Q: The target is an archaeal sulfurtransferase TusA family protein: MRSDDFLDVKGKTCPMPVLLTKKKIKTLEPGKILEIIGDFPPAKKNIQNFLNINGHEVLDIQEEEGVYHIYTKKEG
The starting antibody Fv is: VH: EVQLVQSGAEVKKPGASVKVSCKASGYNFKESSTHWVRQAPGQGLEWIGGIELFFDETKYRQKFQGRVTMTADTSTSTVYMELSSLRSEDTAVYYCARLIQPYFTGVPTSLDDVWGQGTLVTVSS VL: DVQVTQSPSSLSASVGDRVTITCRSSQSLQKYNLNNPFSWYLHKPGKAPQLLIYEASKRASGVPDRFSGSGSGTDFTLTISSLQPEDFATYYCMQFPKELYTFGQGTKVEIK

Predicted starting complex, target first:
Amino acid sequence: MRSDDFLDVKGKTCPMPVLLTKKKIKTLEPGKILEIIGDFPPAKKNIQNFLNINGHEVLDIQEEEGVYHIYTKKEG
Amino acid sequence: EVQLVQSGAEVKKPGASVKVSCKASGYNFKESSTHWVRQAPGQGLEWIGGIELFFDETKYRQKFQGRVTMTADTSTSTVYMELSSLRSEDTAVYYCARLIQPYFTGVPTSLDDVWGQGTLVTVSS
Amino acid sequence: DVQVTQSPSSLSASVGDRVTITCRSSQSLQKYNLNNPFSWYLHKPGKAPQLLIYEASKRASGVPDRFSGSGSGTDFTLTISSLQPEDFATYYCMQFPKELYTFGQGTKVEIK
Repeated sequence: MRSDDFLDVKGKTCPMPVLLTKKKIKTLEPGKILEIIGDFPPAKKNIQNFLNINGHEVLDIQEEEGVYHIYTKKEG
Repeated sequence: EVQLVQSGAEVKKPGASVKVSCKASGYNFKESSTHWVRQAPGQGLEWIGGIELFFDETKYRQKFQGRVTMTADTSTSTVYMELSSLRSEDTAVYYCARLIQPYFTGVPTSLDDVWGQGTLVTVSS
Repeated sequence: DVQVTQSPSSLSASVGDRVTITCRSSQSLQKYNLNNPFSWYLHKPGKAPQLLIYEASKRASGVPDRFSGSGSGTDFTLTISSLQPEDFATYYCMQFPKELYTFGQGTKVEIK
């Protein structure tokens, strides 16, 4: 899946993956797609929770060998 | 030890401003958020707003937009809330708090609520 | 904006009674397999509010097992299975839409 921008949070643990996601998605225009790349399992769900509470649509999640890619469309 | 310690009670006249301090200790202040909640006599809990220190960003309940300012001094781990154009209905106990973040699954460490002791602000003529 | 409405606004009860408090949110934040961001608080005059329940049904640290939360979507319930003298207080539900902490109006539980 193609994205308009990406955020790499591999090697980061709680709370940083969510905080960096929040910081990064604020820089996107509404409707743009952010790809979030991480490898810390608890943060995979926490990022999704954050996106849901804030109304950012999760379009796809891909994972291979412990590295996940979350594609989200910024609300608006 | 994880705690929030607030400044003492204030008595103000209508039209004045009040600035309440909230000093944090025992946790990573810069990666946290601090929120303000008040309770007026005979009323319920009311969230006023919060400051997210990682982003240096504030968010306020619309009712308070334009009258409230939240700031932080990272060198002293202190958050301030200033409320201007005070009215008698602003008489309340004001709490600062680190509130549990609803997007973290479970509470793996010290992400539980931490509340200050409260600060009584009385607005009277 | 999301509204959170509690019922009842007050109730009278005796020690040992089963007490049920309900909240209705104007909007569900629940998604399949994600957190349900709904909490219950206890507040007594002169003390800071105390978190009782988070994620709709999980007890906070140190909260007795007589307190339980249930519900999903827009309808949530706090139950006190056997009311104790220290439980006379005001109870608030809270939801977190778009990171705006939104309290219900409160339910005062008074001694009969």

A: Every structure and binding outcome here comes from computation rather than experiment.

Q: Numbering each chain sequentially, with H: for heavy, L: for light and no prefix for the target, what does N to T at position L:36 do to binding?

A: Predicted binding is essentially unchanged, so the starting design remains the parent. Neither residue holds a steady target contact. Nearby, L:L29 loses a backbone hydrogen bond to N52 and L:L34 leaves N49, at no evident cost.

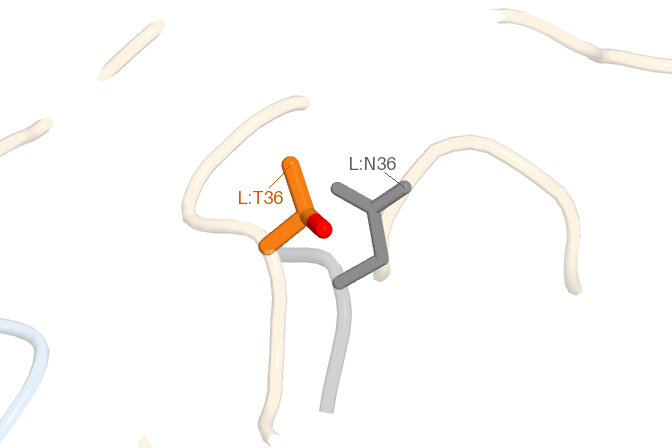
N to T at position L:36, old side chain gray and new orange, with no target residue (blue in close-ups) near enough to draw. Dashes in these pictures mark polar contacts in a single prediction; the discussion ignores those that don't recur across predictions.

Q: Would E to D at position H:52, with Y to I at position H:103, make it bind any differently?

A: Yes, far more weakly in the prediction, and the parent stays. H:Y103 lies against V18, N49, F50 and I53, with a backbone hydrogen bond to N49, while H:E52 only grazes L19 and K22. The variant cannot be placed reliably. Isoleucine may underfill the largely hydrophobic site, but this step does not separate the substitutions.

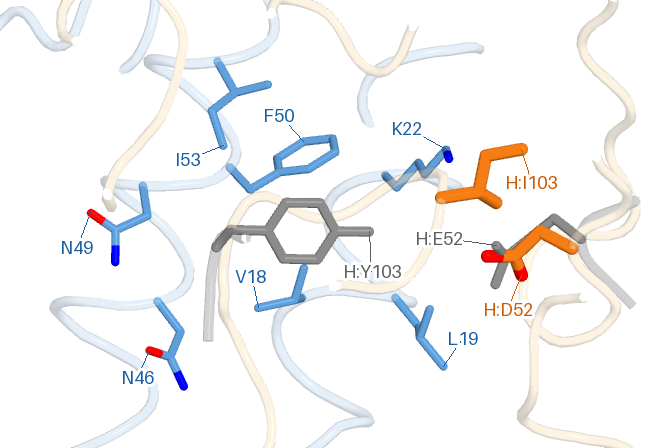
Y to I at position H:103 and E to D at position H:52, overlaid on the parent's pose near V18, K22, F50 and I53.

Q: How would you classify P to K at position H:102 with L to N at position L:34?

A: Strongly affinity-reducing, as modelled, so neither is kept. In the parent, H:P102 touches I53, and L:L34 rests against Q48, N49 and N52. The variant has no dependable pose. Losing either proline's rigidity or leucine's nonpolar surface could be responsible.

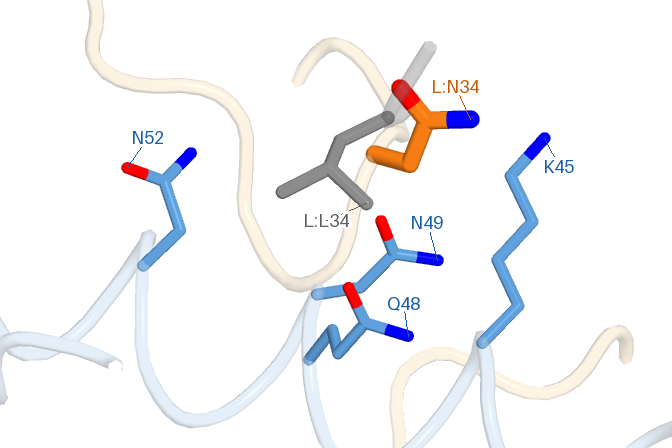
L to N at position L:34, overlaid on the parent's pose beside K45, Q48, N49 and N52.

Q: Gain, loss or no change from E to D at position H:52 alone?

A: A predicted loss, and it is dropped. The shorter aspartate has no steady contact, and the pose shifts. H:Y103 picks up L19 but loses its packing against N49 and F50 and its backbone hydrogen bond to N49. A peripheral residue can apparently influence how the central loop sits.

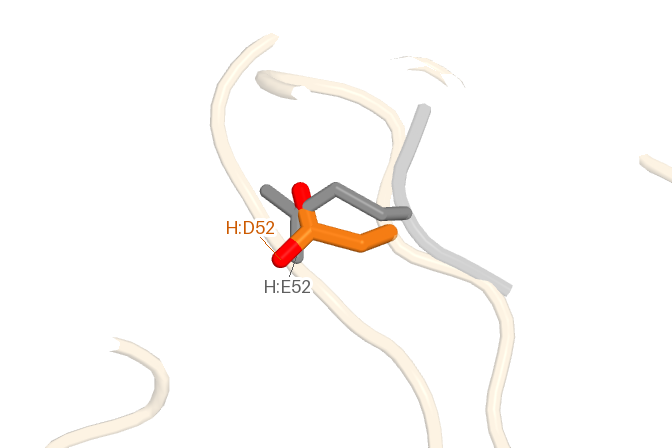
E to D at position H:52, with the parent overlaid on the new pose and no target residue near enough to draw.

Q: So if I introduce E to Y at position L:99, does binding go down?

A: Yes, predicted binding drops sharply, and glutamate stays. L:E99 forms a salt bridge with K22 and both touches and hydrogen-bonds to N54. Tyrosine is bulkier and uncharged, which may be why no reliable pose emerges.

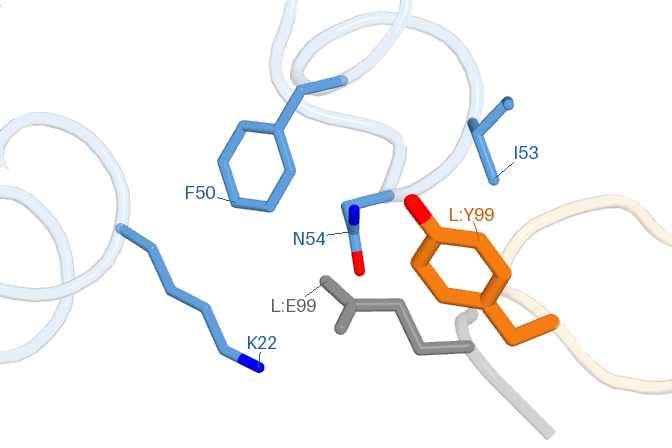
E to Y at position L:99, with K22, F50, I53 and N54.

Q: What consequence does F to Y at position H:54 have?

A: Computed binding becomes stronger, and this variant becomes the parent. The ring keeps M16 and L19 and trades L20 for P15. Tyrosine preserves an aromatic face for this nonpolar patch and may sit better there, though its hydroxyl shows no hydrogen bond to the target.

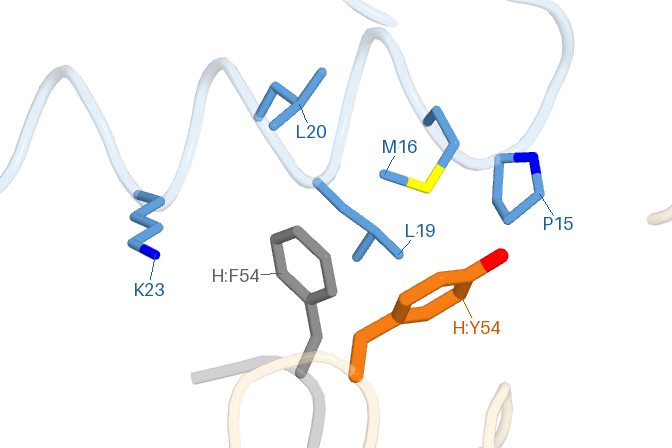
F to Y at position H:54, with P15, M16, L19 and L20.

Q: Would E to Y at position H:31, with F to L at position H:55, bind differently from that parent?

A: Yes, it is predicted to bind more strongly, and both carry forward. H:E31 has no steady contact, whereas H:Y31 covers P15 and M16, plausibly a better match for nonpolar surface. At H:55, packing moves from L19 and K23 to K22 and K23. Neither substitution can take sole credit.

Elsewhere, H:E57 packs against K26, H:P102 gains a backbone hydrogen bond to N49, and H:Y103 switches its own from N49 to N46. H:F104 leaves N46, and L:N35 loses a hydrogen bond to N49.

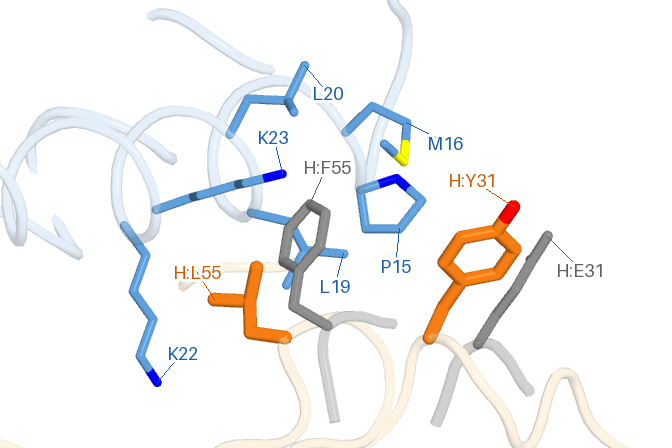
F to L at position H:55 and E to Y at position H:31, with P15, M16, L19, K22 and K23.

Q: On this background, is E to D at position H:52 affinity-enhancing, affinity-reducing or neutral?

A: Affinity-reducing again in the prediction, so the parent stands. Where glutamate only brushes L19 and K22, aspartate now forms a salt bridge with K22. However, hydrogen bonds from H:P102 to N49 and from H:Y103 to N46 and N54 disappear. The new charge pair seems not to repay those losses.

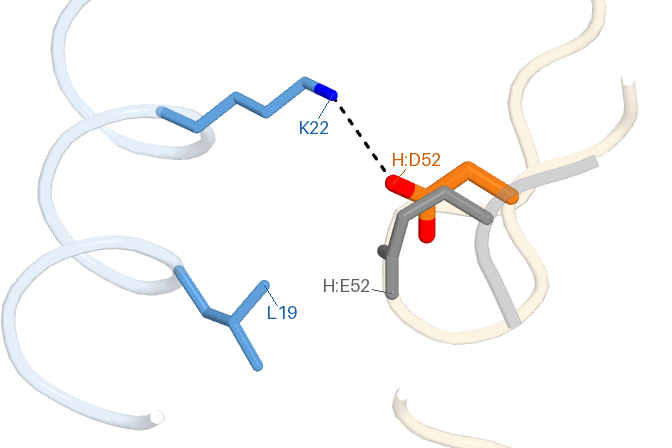
E to D at position H:52, with L19 and K22.

Q: Gain, loss or no change from E to Q at position L:99?

A: A large computed loss, and it is discarded. Glutamine still touches N54 and hydrogen-bonds to both K22 and N54, but cannot form the salt bridge. H:E52 pairs with K22 instead, while H:P102 loses N49 and I53 and H:Y103 loses its bond to N54. Because glutamine is nearly glutamate's size, charge is probably what matters here.

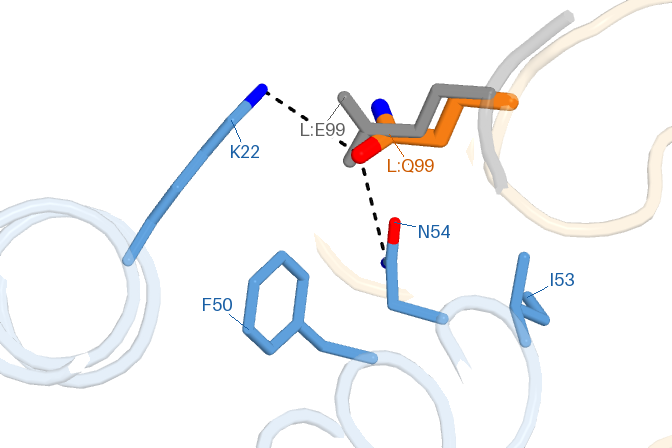
E to Q at position L:99, with K22, F50, I53 and N54.

Q: If I introduce L to Q at position L:29 and P to E at position L:97, does binding go down?

A: Yes, modelled binding falls steeply, and neither is kept. L:Q29 retains the backbone hydrogen bond to N52, but L:E97 loses proline's faint contact with I53. H:T105 gains K45, while H:Y31 leaves P15, and H:P102 and H:Y103 lose their backbone bonds to N49 and N46. A charge may be unwelcome beside hydrophobic I53, though its effect is not isolated.

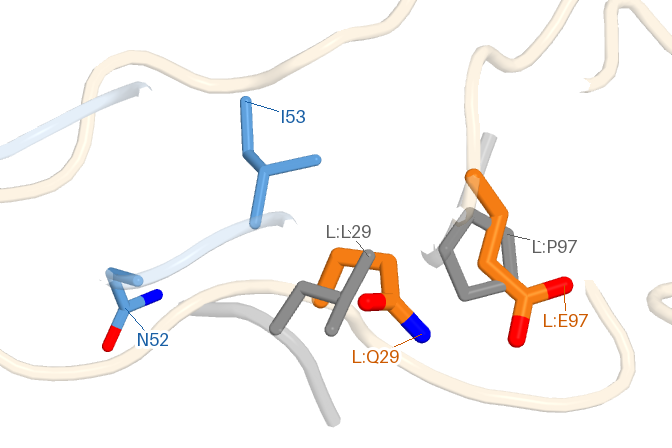
L to Q at position L:29 and P to E at position L:97, with N52 and I53.

Q: What follows from Y to F at position H:54 together with E to G at position L:99?

A: Predicted binding becomes far weaker, so the parent stays. Phenylalanine keeps tyrosine's contacts with M16 and L19, but glycine gives up K22 and N54. Contacts of H:E57 with K26 and L:F96 with I53 are also lost, as is H:Y103's bond to N54. The missing charge is the likelier cause, although reversing the earlier H:54 substitution may contribute.

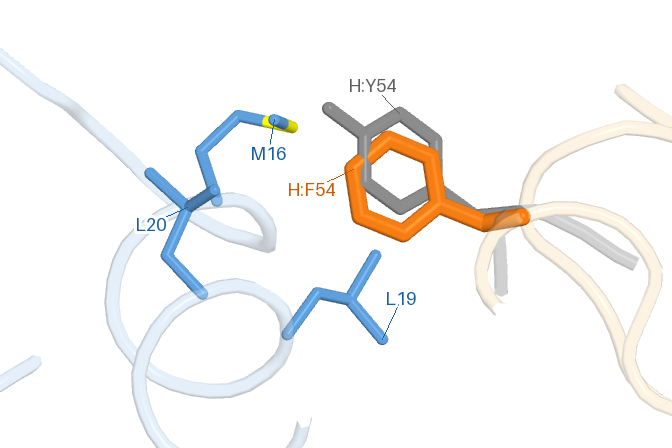
Y to F at position H:54, with M16, L19 and L20.

Q: Would N to F at position L:33 leave it binding any differently?

A: Yes, much more weakly by prediction, and asparagine stays. L:N33 only skims K45, whereas phenylalanine spreads across Q48, N49, N52 and I53, and L:L34 gains K45. Yet H:Y31 loses P15, and H:P102 and H:Y103 lose hydrogen bonds to N49 and N54. The ring may intrude on surface that other loops already use.

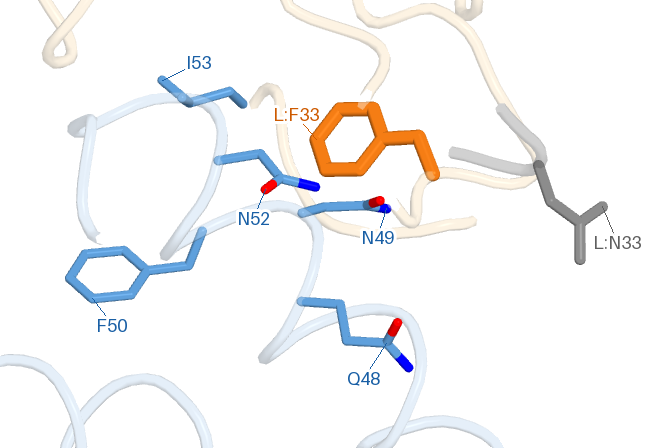
N to F at position L:33, with Q48, N49, N52 and I53.

Q: How would you classify Y to I at position H:54 with L to S at position L:29?

A: Affinity-reducing, as computed, and both are dropped. H:I54 still touches M16 and L19, and L:S29 keeps the backbone hydrogen bond to N52. The contacts do not explain this result.

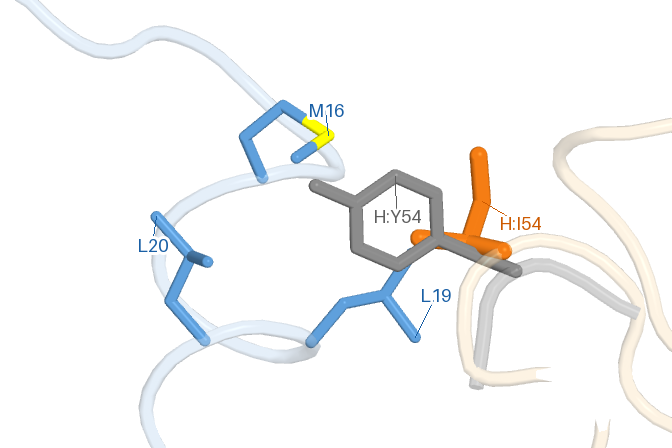
Y to I at position H:54, with M16, L19 and L20.

Q: Gain, loss or no change from Y to L at position H:31 with E to G at position L:99?

A: A large predicted loss, leaving the parent in place. Leucine scarcely reaches P15, where tyrosine covers both P15 and M16. Glycine again abandons K22 and N54, and H:K59 now sits near K22, positive against positive. H:E57's packing against K26 and H:Y103's bond to N54 also go. Both substitutions may contribute.

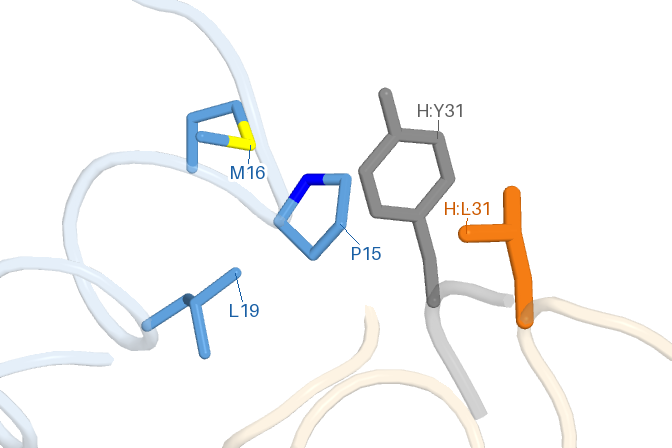
Y to L at position H:31, with P15, M16 and L19.

Q: So if I introduce P to F at position L:97, does binding go down?

A: No, predicted binding goes up, and the substitution is kept. Phenylalanine packs against I53, which proline hardly reaches, probably burying more hydrophobic surface. H:Y103's backbone hydrogen bond returns from N46 to N49, H:F104 regains N46, and H:T105 hydrogen-bonds to N49, while H:P102 loses N49 and I53.

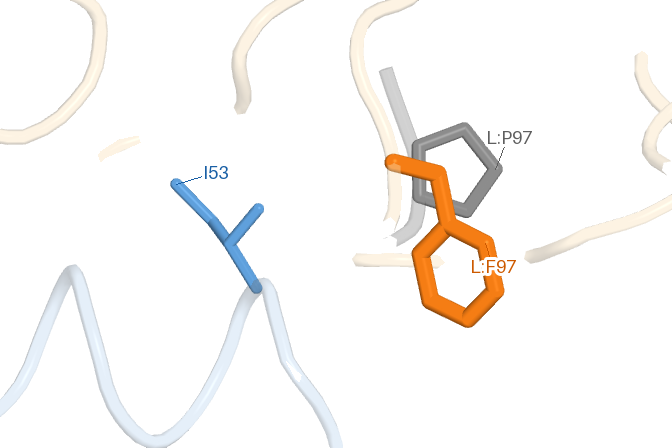
P to F at position L:97, with I53.

Q: Which design is best overall?

A: The one combining E to Y at position H:31, F to Y at position H:54, F to L at position H:55 and P to F at position L:97. It is predicted to bind far better than the start, with a confidently modelled interface.
Its sequence is: VH: EVQLVQSGAEVKKPGASVKVSCKASGYNFKYSSTHWVRQAPGQGLEWIGGIELYLDETKYRQKFQGRVTMTADTSTSTVYMELSSLRSEDTAVYYCARLIQPYFTGVPTSLDDVWGQGTLVTVSS VL: DVQVTQSPSSLSASVGDRVTITCRSSQSLQKYNLNNPFSWYLHKPGKAPQLLIYEASKRASGVPDRFSGSGSGTDFTLTISSLQPEDFATYYCMQFFKELYTFGQGTKVEIK

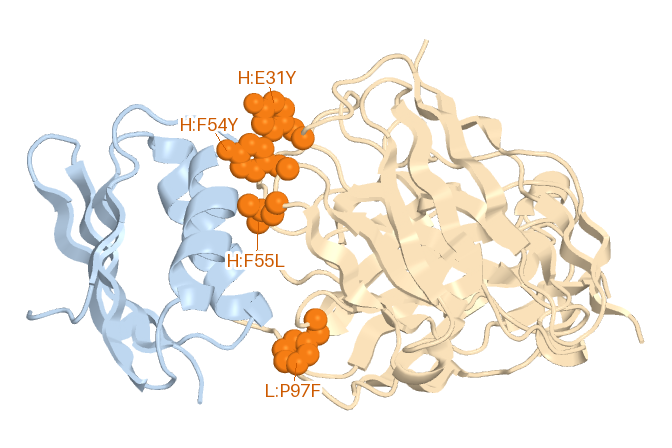
The final complex, target pale blue and binder pale orange, with side chains that differ from the start as orange spheres.

Q: What does this target want from a binder?

A: The predictions favor aromatic side chains on its nonpolar patches: H:Y31 at P15, H:Y54 at M16 and L19, and L:F97 at I53. H:Y103 covers V18, F50 and I53, and H:F104 covers P15 and V18, though neither is tested alone. They also favor negative charge facing the lysines, most clearly L:E99 at K22, with H:E57 bridging K22 and K26 and H:L55 packing alongside. Backbone hydrogen bonds along K45 to I53 and a salt bridge from L:K98 to E75 round out the interface.

They disfavor neutralizing L:99, shortening H:E52 and putting a bulky ring at L:33. Added contacts appear to help only when the rest of the interface can accommodate them.